Scientist: The target is the sulfur carrier protein ThiS from Campylobacterales.

Target sequence: MEVVVNGKKMEFPKGSTIEDILNKLQIRDKVMATAVNLEVVKKENWKNFTPQDGDRIEFLQFVGGG

Starting nanobody, numbered sequentially: QVQLVETGGGLVQPGGSLKLSCAASGSIEDFLNMGWYRQAPGKQRELVATMFGRGAIYSEDSVKGRFTISRDNAKNTVYLQMNSLKPEDTAVYYCNAQTYSGIGIDYWGQGTQVTVSS

Here is the predicted structure of the unmutated complex.
Amino acid sequence: MEVVVNGKKMEFPKGSTIEDILNKLQIRDKVMATAVNLEVVKKENWKNFTPQDGDRIEFLQFVGGG
Amino acid sequence: QVQLVETGGGLVQPGGSLKLSCAASGSIEDFLNMGWYRQAPGKQRELVATMFGRGAIYSEDSVKGRFTISRDNAKNTVYLQMNSLKPEDTAVYYCNAQTYSGIGIDYWGQGTQVTVSS
């Protein structure tokens, strides 16, 4: 499936959850909040939320640097 | 290079209100998100509220209903309206921004002190 993650088109296996996506991007431990199509998805739901083809995903990453 | 400048901090009584502003300057692309963190003495920095680039708003449960985040895109400015302030809200408040080109890179302001005390 193709999704837009933080404004960039990316492909993930069909059926990937938000948590699967964050793990593939190696940022799961850094992300504080996620929104899909303008709706916040709470962390407790990341394991169960499956984006659809064409969804827009935005996430807030805390880096702590700088 | 993005620079963030916070204003609006100060001393206020419990139950009072403050409005923080964070103006972005320098060369700016559309931001992925802009938001506010805070850090009390001896504690870790914590997320308070953020606005994603498409307008979705996240707020921590401890501030929901009391703090409202908003923005003015023409001015590249985000605001945090803080109502019903409590002593527990005492902290340095930091503006944070992320851009689409800099995944894993944050821009931080210098911080503005908010003190809630009688």
């Amino acid at each position: 499936m193709e999704v837009v993650v933080n404004g960039k088109k990316m492909e993930f296996p069909k059926g990937s959850t938000i948590e699967d996506i964050l793990n593939k991007l190696q940022i799961r431990d850094k992300v504080m909040a996620t929104a899909v199509n303008l709706e916040v998805v709470k962390k407790e739901n990341w394991k169960n939320f499956t984006p659809q083809d064409g969804d827009r995903i935005e996430f807030l990453q805390f880096v702590g640097g700088g | 290079q993005v620079q963030l400048v916070e204003t609006g901090g100060g001393l206020v009584q419990p139950g009072g209100s403050l409005k923080l502003s964070c103006a972005a300057s320098g060369s700016i692309e559309d931001f992925l998100n802009m938001g506010w963190y805070r850090q009390a003495p001896g504690k870790q920095r914590e997320l308070v509220a953020t606005m994603f680039g498409r307008g979705a708003i996240y707020s921590e449960d401890s501030v929901k209903g009391r703090f409202t985040i908003s923005r003015d895109n023409a001015k590249n400015t985000v605001y945090l309206q803080m109502n019903s302030l409590k002593p527990e809200d005492t902290a340095v408040y930091y503006c944070n921004a992320q851009t689409y080109s800099g995944i894993g890179i944050d821009y931080w302001g210098q911080g503005t002190q908010v003190t809630v005390s009688s």

Colleague: The structures and binding effects may be plausible, but all are computed rather than measured.

Scientist: What happens when the binder takes Ala56 to Arg, Asn96 to Thr and Gly104 to Tyr? Ala56 rests on target Leu38, Asn96 has no consistent contact, and Gly104 grazes target Gln61 and Val63.

Colleague: That design is a poorer predicted binder, so the starting nanobody remains the parent sequence. No reliable pose emerges. Two small residues become bulky, which could crowd the interface, but no single substitution can be blamed.

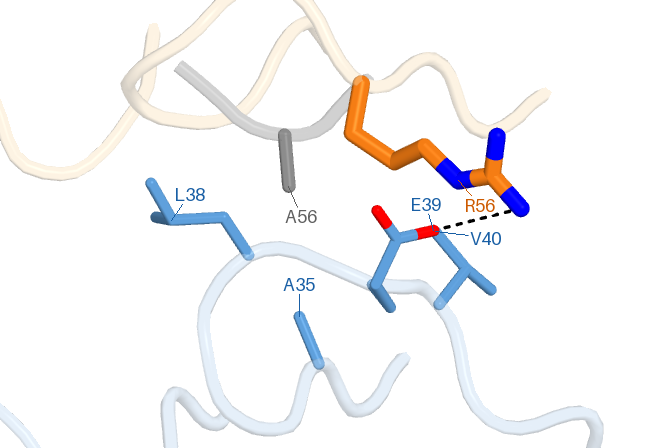
Ala56 to Arg near target Ala35, Leu38, Glu39 and Val40, with the old side chain gray, the new one orange and target residues blue. The close-ups each come from a single predicted structure, whose polar contacts are dashed; the text follows the consensus of the predictions, so the two can differ.

Scientist: What about Asn33 to Ile in CDR1? The asparagine only brushes target Phe59 and Leu60.

Colleague: It is expected to help and is carried forward. Isoleucine lightly touches those residues and target Glu58, while binder Phe52 loses its packing on Phe59. A nonpolar side chain probably suits the neighborhood of Leu60 better than an amide.

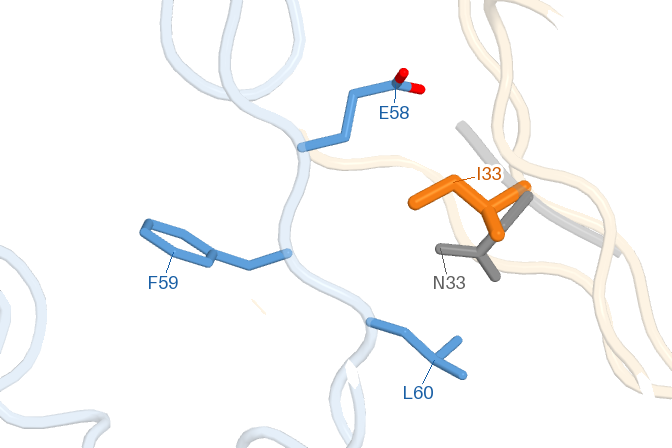
Asn33 to Ile beside target Glu58, Phe59 and Leu60.

Scientist: And Ile33 to Val, shortening the side chain that makes those light contacts?

Colleague: Predicted binding is about the same, and Ile33 stays. Valine still brushes target Phe59 and Leu60, with contacts elsewhere both gained and lost. Either branched, nonpolar residue seems adequate.

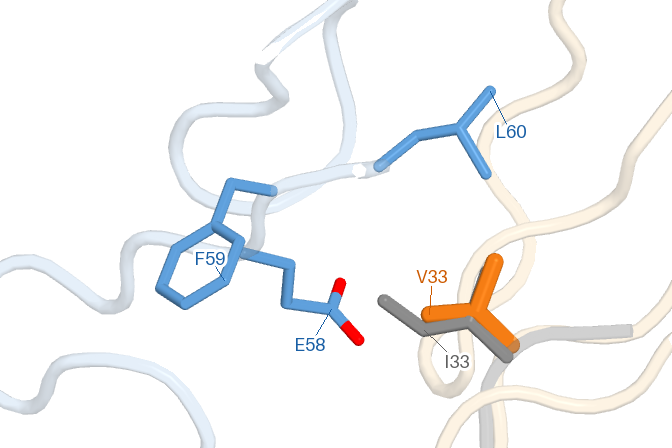
Ile33 to Val beside target Glu58, Phe59 and Leu60.

Scientist: In CDR3, Asp106 lies against target Val63. How does Asp106 to Ser fare?

Colleague: It gives a better predicted binder, which becomes the parent sequence. Serine hardly touches Val63, so extra packing isn't the explanation. The benefit may come from removing a charge beside a nonpolar side chain.

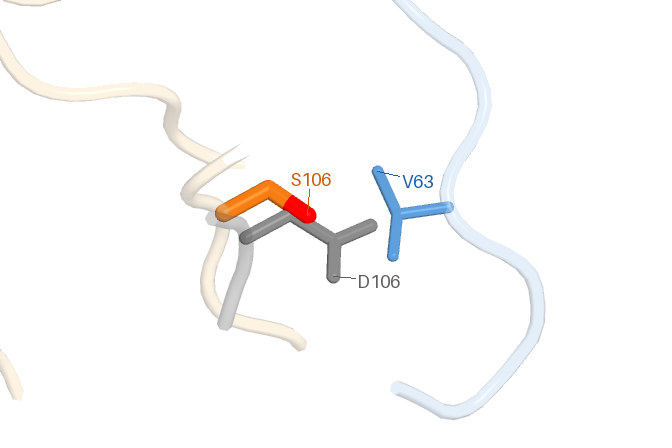
Asp106 to Ser beside target Val63.

Scientist: Binder Tyr100 packs against target Asn6. What does Tyr100 to Arg do?

Colleague: No real change in binding is expected, and the tyrosine is retained. Arginine only skims Asn6, suggesting that close packing there isn't essential in this design.

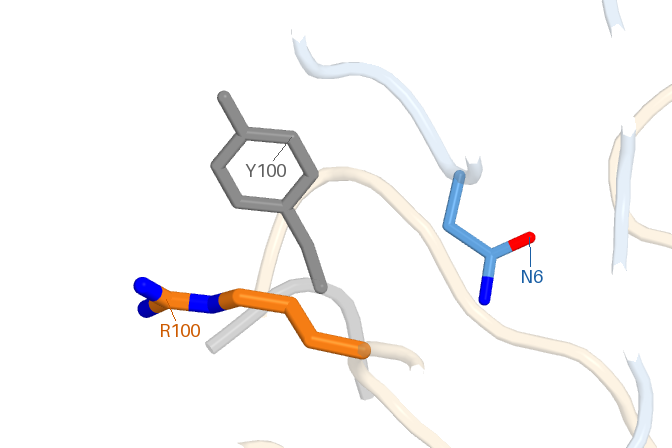
Tyr100 to Arg near target Asn6, with the old binder laid onto the new pose.

Scientist: How about Gly53 to Ser in CDR2? The glycine makes a backbone hydrogen bond to target Glu58.

Colleague: This is expected to help, and it joins the parent sequence. Serine keeps the backbone bond and adds another to Glu58, although binder Arg54 stops packing on that residue. A small hydroxyl side chain is a plausible partner for the glutamate.

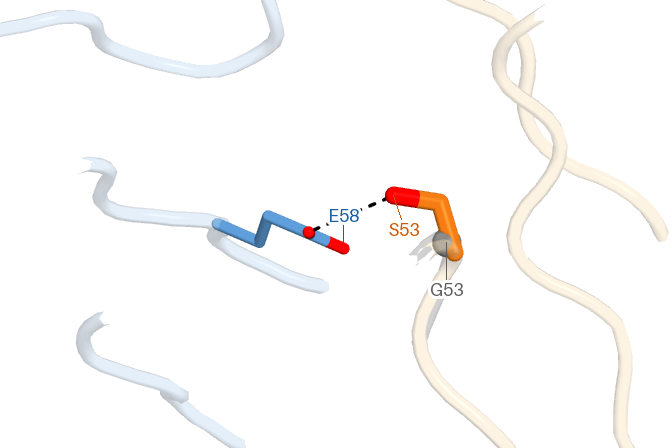
Gly53 to Ser beside target Glu58.

Scientist: Suppose Leu32 to Asn comes with Gly104 to Leu. Binder Leu32 now has no persistent contact, and Gly104 just grazes target Gln61 and Val63.

Colleague: The pair makes a better predicted binder, and both are kept. Asn32 has no steady contact either, but Leu104 packs against Gln61 and Val63, and binder Ser106 settles against Val63. Binder Arg54 gains a backbone bond to target Glu58 as Ser53 loses its extra one. Covering the valine may be useful, though the two substitutions can't be separated.

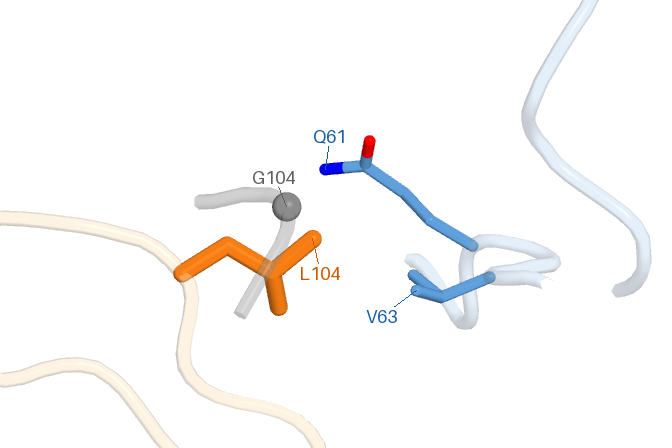
Gly104 to Leu beside target Gln61 and Val63.

Scientist: Binder Tyr100 now hydrogen bonds to target Asn6 as well as packing on it. What of Tyr100 to Asp?

Colleague: It is expected to hurt, so Tyr100 stays. Aspartate scarcely reaches Asn6. That was also true of the tolerated arginine, so lost contact may not be the whole story. A negative charge in the vicinity of target Glu58 could be the difference.

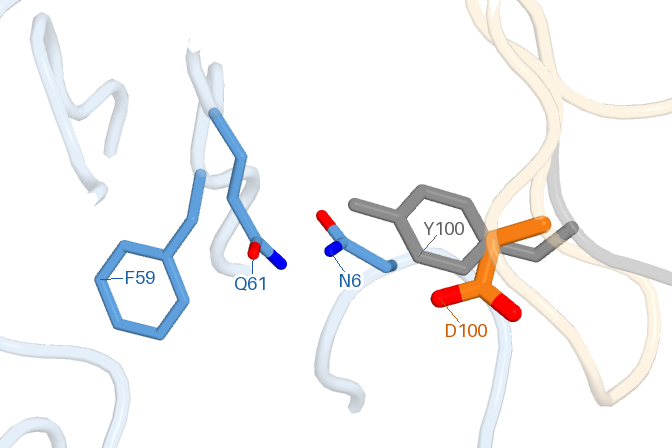
Tyr100 to Asp near target Asn6, Phe59 and Gln61.

Scientist: And Ser53 to Lys with Leu104 to Arg? The serine bonds through the backbone to target Glu58, and the leucine covers target Gln61 and Val63.

Colleague: That is a far poorer predicted binder, and neither is kept. The complex has no dependable pose. Lysine may be too long for its site, or arginine's charge unsuited to Val63, or both.

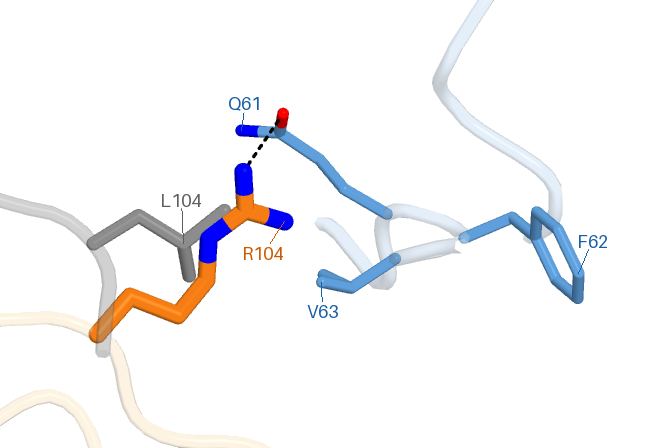
Leu104 to Arg near target Gln61, Phe62 and Val63.

Scientist: Binder Ile33 now rests on target Leu60, and Ser106 on target Val63. What follows from Ile33 to Trp and Ser106 to Trp?

Colleague: Together they are expected to hurt greatly, leaving the parent sequence unchanged. Trp33 packs on target Asn6 and Leu60 and hydrogen bonds to Glu58, while Trp106 still meets Val63. However, binder Gln98 leaves Leu60, and binder Trp108 loses its bond to the Val63 backbone. The large rings may disturb their neighbors, so added contacts need not mean a better fit.

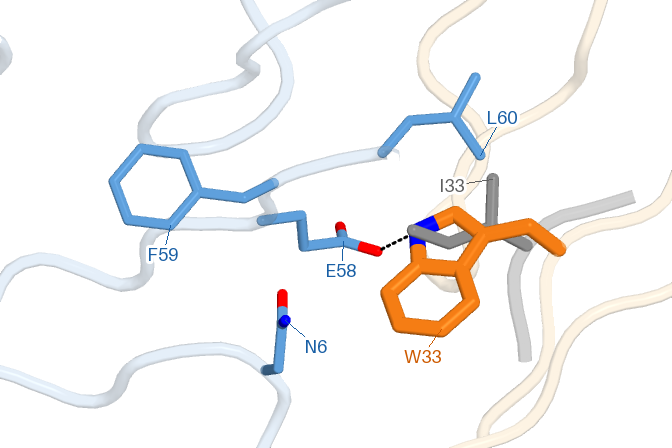
Ile33 to Trp among target Asn6, Glu58, Phe59 and Leu60.

Scientist: What about Ile33 to Asn, Ile103 to Gly and Ser106 to Ala? Positions 33 and 106 have those same partners, and Ile103 has no steady one.

Colleague: The result is a much poorer predicted binder and is set aside. Asn33 only brushes target Phe59 and Leu60, Gly103 makes no steady contact, and Ala106 keeps Val63. Binder Phe31 also loses target Asn6 and Glu58. Undoing the earlier gain at 33 probably contributes, but the others may too.

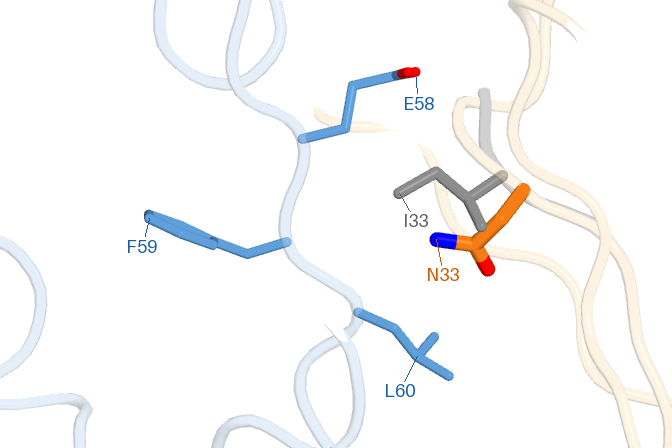
Ile33 to Asn beside target Glu58, Phe59 and Leu60.

Scientist: Binder Arg54 lies against target Arg56, pairing like charges, and makes a backbone bond to target Glu58. How does Arg54 to Leu compare?

Colleague: It is predicted to bind about equally well, so Arg54 remains. Leucine removes the charge pairing, keeps the backbone bond and packs on target Asn37, Arg56 and Glu58. Those contacts don't explain the lack of gain, though perhaps the repulsion costs little.

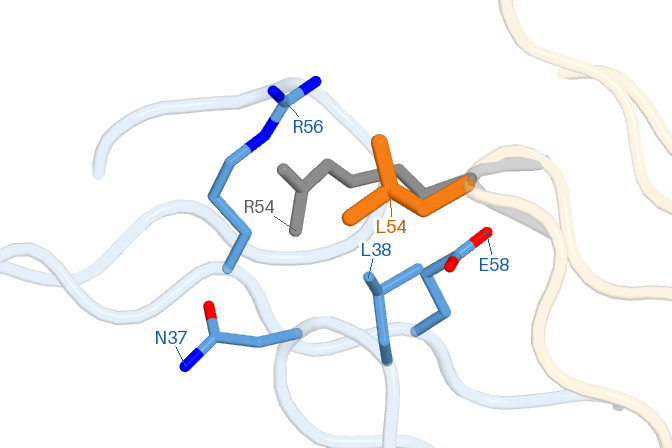
Arg54 to Leu near target Asn37, Leu38, Arg56 and Glu58.

Scientist: Consider Phe31 to Tyr with Phe52 to Leu. Binder Phe31 touches target Asn6 and Glu58, while Phe52 spans target Ala33, Thr34, Ala35, Glu58 and Leu60.

Colleague: They are expected to hurt badly, and both phenylalanines stay. No trustworthy pose is found. Leucine may be unable to replace a broad ring lying across two strands, although the added hydroxyl at 31 could share responsibility.

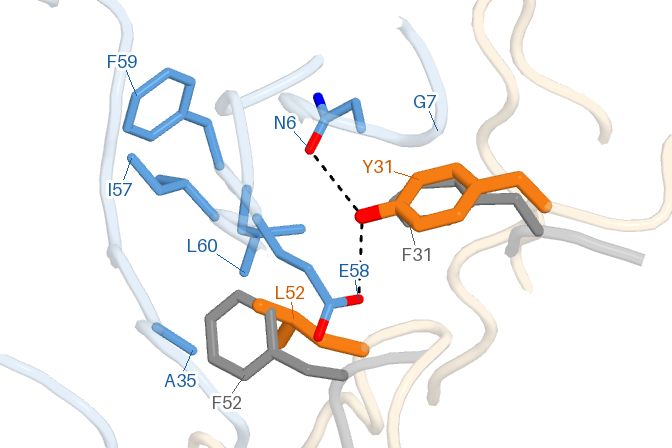
Phe52 to Leu and Phe31 to Tyr near target Asn6, Ala35, Glu58 and Leu60.

Scientist: What does Ser106 to Lys do, given the serine's packing on target Val63?

Colleague: It yields a poorer predicted binder, so serine stays. Lysine trades that packing for a hydrogen bond to the backbone of target Phe62. In the binder's framework, Tyr37 shifts from Phe62 to Val63, and Leu47 loses target Leu60. Since serine also outperforms aspartate, this spot seems to disfavor either charge.

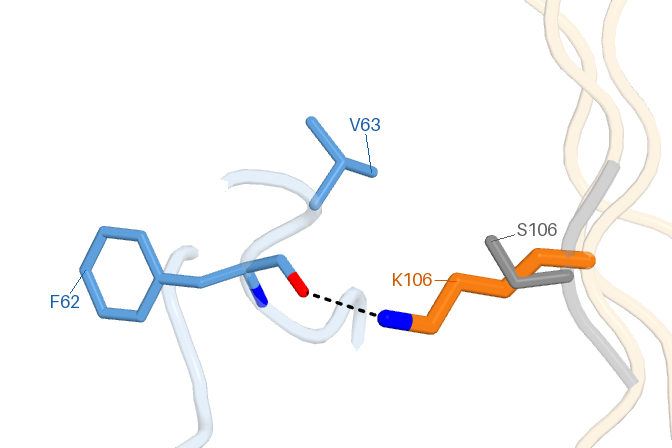
Ser106 to Lys beside target Phe62 and Val63.

Scientist: How about Phe31 to Ile, Gln98 to Phe and Ile103 to Gly? Binder Phe31 touches target Asn6 and Glu58. Gln98 packs on target Leu60 and Gln61 and bonds to the latter's backbone, while Ile103 has no regular partner.

Colleague: This is a better predicted binder and the new parent sequence. Phe98 gives up the hydrogen bond but spans Leu60, Gln61 and target Val63, while Ile31 and Gly103 make no steady contact. Elsewhere in the binder, Ile33 packs on Glu58, Ser53 regains its extra bond to it, Phe52 reaches target Val40, and Leu104 stops packing on Gln61. An aromatic ring on this largely nonpolar stretch is an appealing explanation, but its effect isn't isolated.

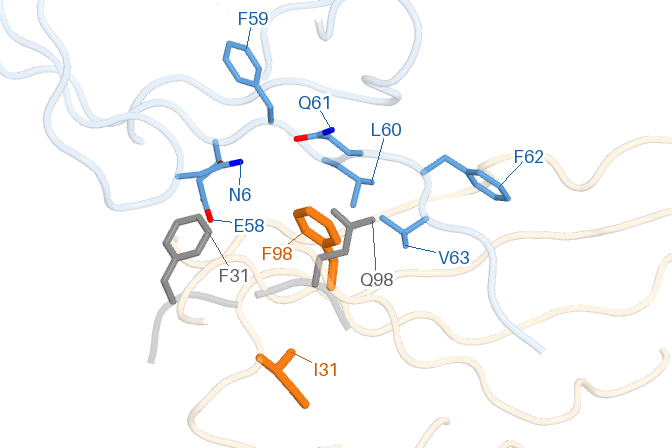
Gln98 to Phe and Phe31 to Ile near target Asn6, Glu58, Leu60, Gln61 and Val63.

Scientist: And Ser101 to Ala, at a CDR3 position with no lasting target contact?

Colleague: Predicted binding holds level, and Ser101 is retained. Alanine makes no steady contact either, so the hydroxyl appears dispensable.

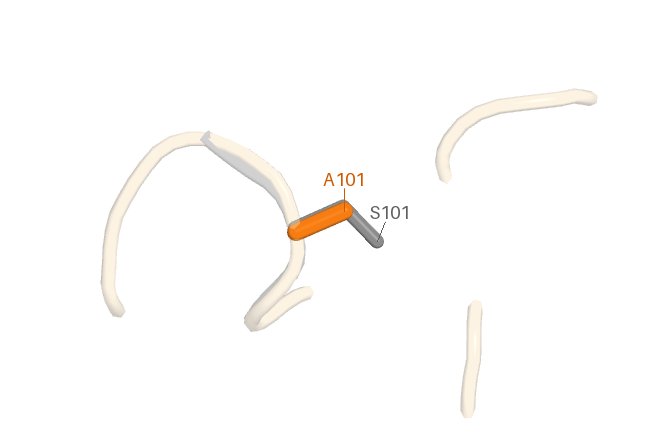
Ser101 to Ala, with no target residue close enough to draw.

Scientist: Nearby Thr99 also lacks a regular partner. What about Thr99 to Ser?

Colleague: It is expected to make little difference, and Thr99 stays. Serine likewise remains off the target. Binder Ile33 loses its packing on target Glu58, apparently at little cost.

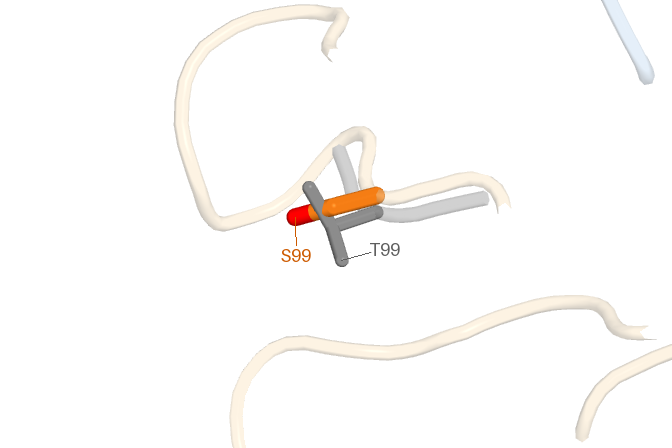
Thr99 to Ser, with no target residue within drawing range.

Scientist: Binder Ser53 has both its hydrogen bonds to target Glu58. What happens with Ser53 to Arg?

Colleague: It is expected to hurt severely, so serine stays. Arginine keeps only the backbone bond and forms no salt bridge. Binder Ile33 loses Glu58, and Phe52 loses target Val40. The site probably lacks room for a long side chain, which would also fit the design containing Lys53.

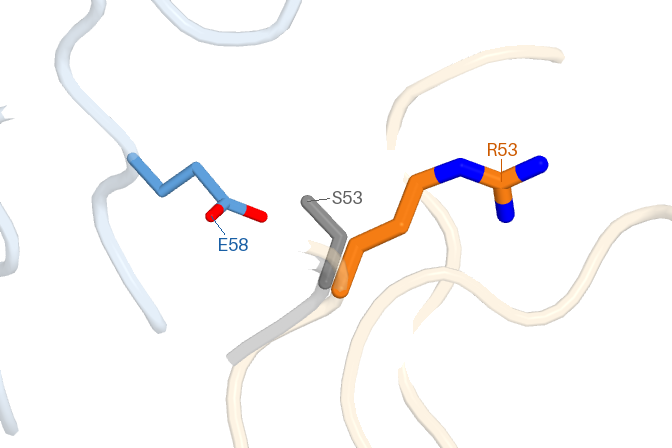
Ser53 to Arg beside target Glu58.

Scientist: Which design comes out best overall?

Colleague: The one combining Phe31 to Ile, Leu32 to Asn, Asn33 to Ile, Gly53 to Ser, Gln98 to Phe, Ile103 to Gly, Gly104 to Leu and Asp106 to Ser. It is a far better predicted binder than the start, with a confidently modelled interface.

Final sequence: QVQLVETGGGLVQPGGSLKLSCAASGSIEDINIMGWYRQAPGKQRELVATMFSRGAIYSEDSVKGRFTISRDNAKNTVYLQMNSLKPEDTAVYYCNAFTYSGGLISYWGQGTQVTVSS

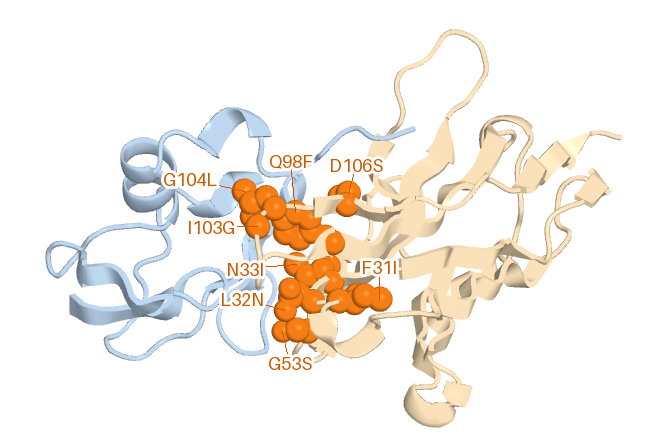
The whole final complex, with the target pale blue, the binder pale orange and side chains that differ from the start as orange spheres.

Scientist: So what does this target want from a binder?

Colleague: The predictions favor nonpolar cover over its strands, centered on target Leu60, which meets binder Ile33, Leu47, Thr50, Phe52 and Phe98. Position 33 suits isoleucine or valine. The best design has aromatic rings at 52 and 98, though neither position is varied alone. Binder Tyr58 covers target Ala33 and Val40, while Tyr37 and Trp108 pack on target Phe62.

Among polar contacts, the predictions favor a small serine at 53 bonding to target Glu58, and a small, neutral residue at 106 beside target Val63. Binder Tyr100 also bonds to Glu58, and binder Asp61 forms a salt bridge with target Lys42. Positions 54, 99 and 101 tolerate the substitutions tried.

The predictions argue against long, basic side chains at 53, charges at 106 and aspartate at 100. Less certainly, because the substitutions come in groups, they also disfavor tryptophans at 33 and 106 and giving up the ring at 52.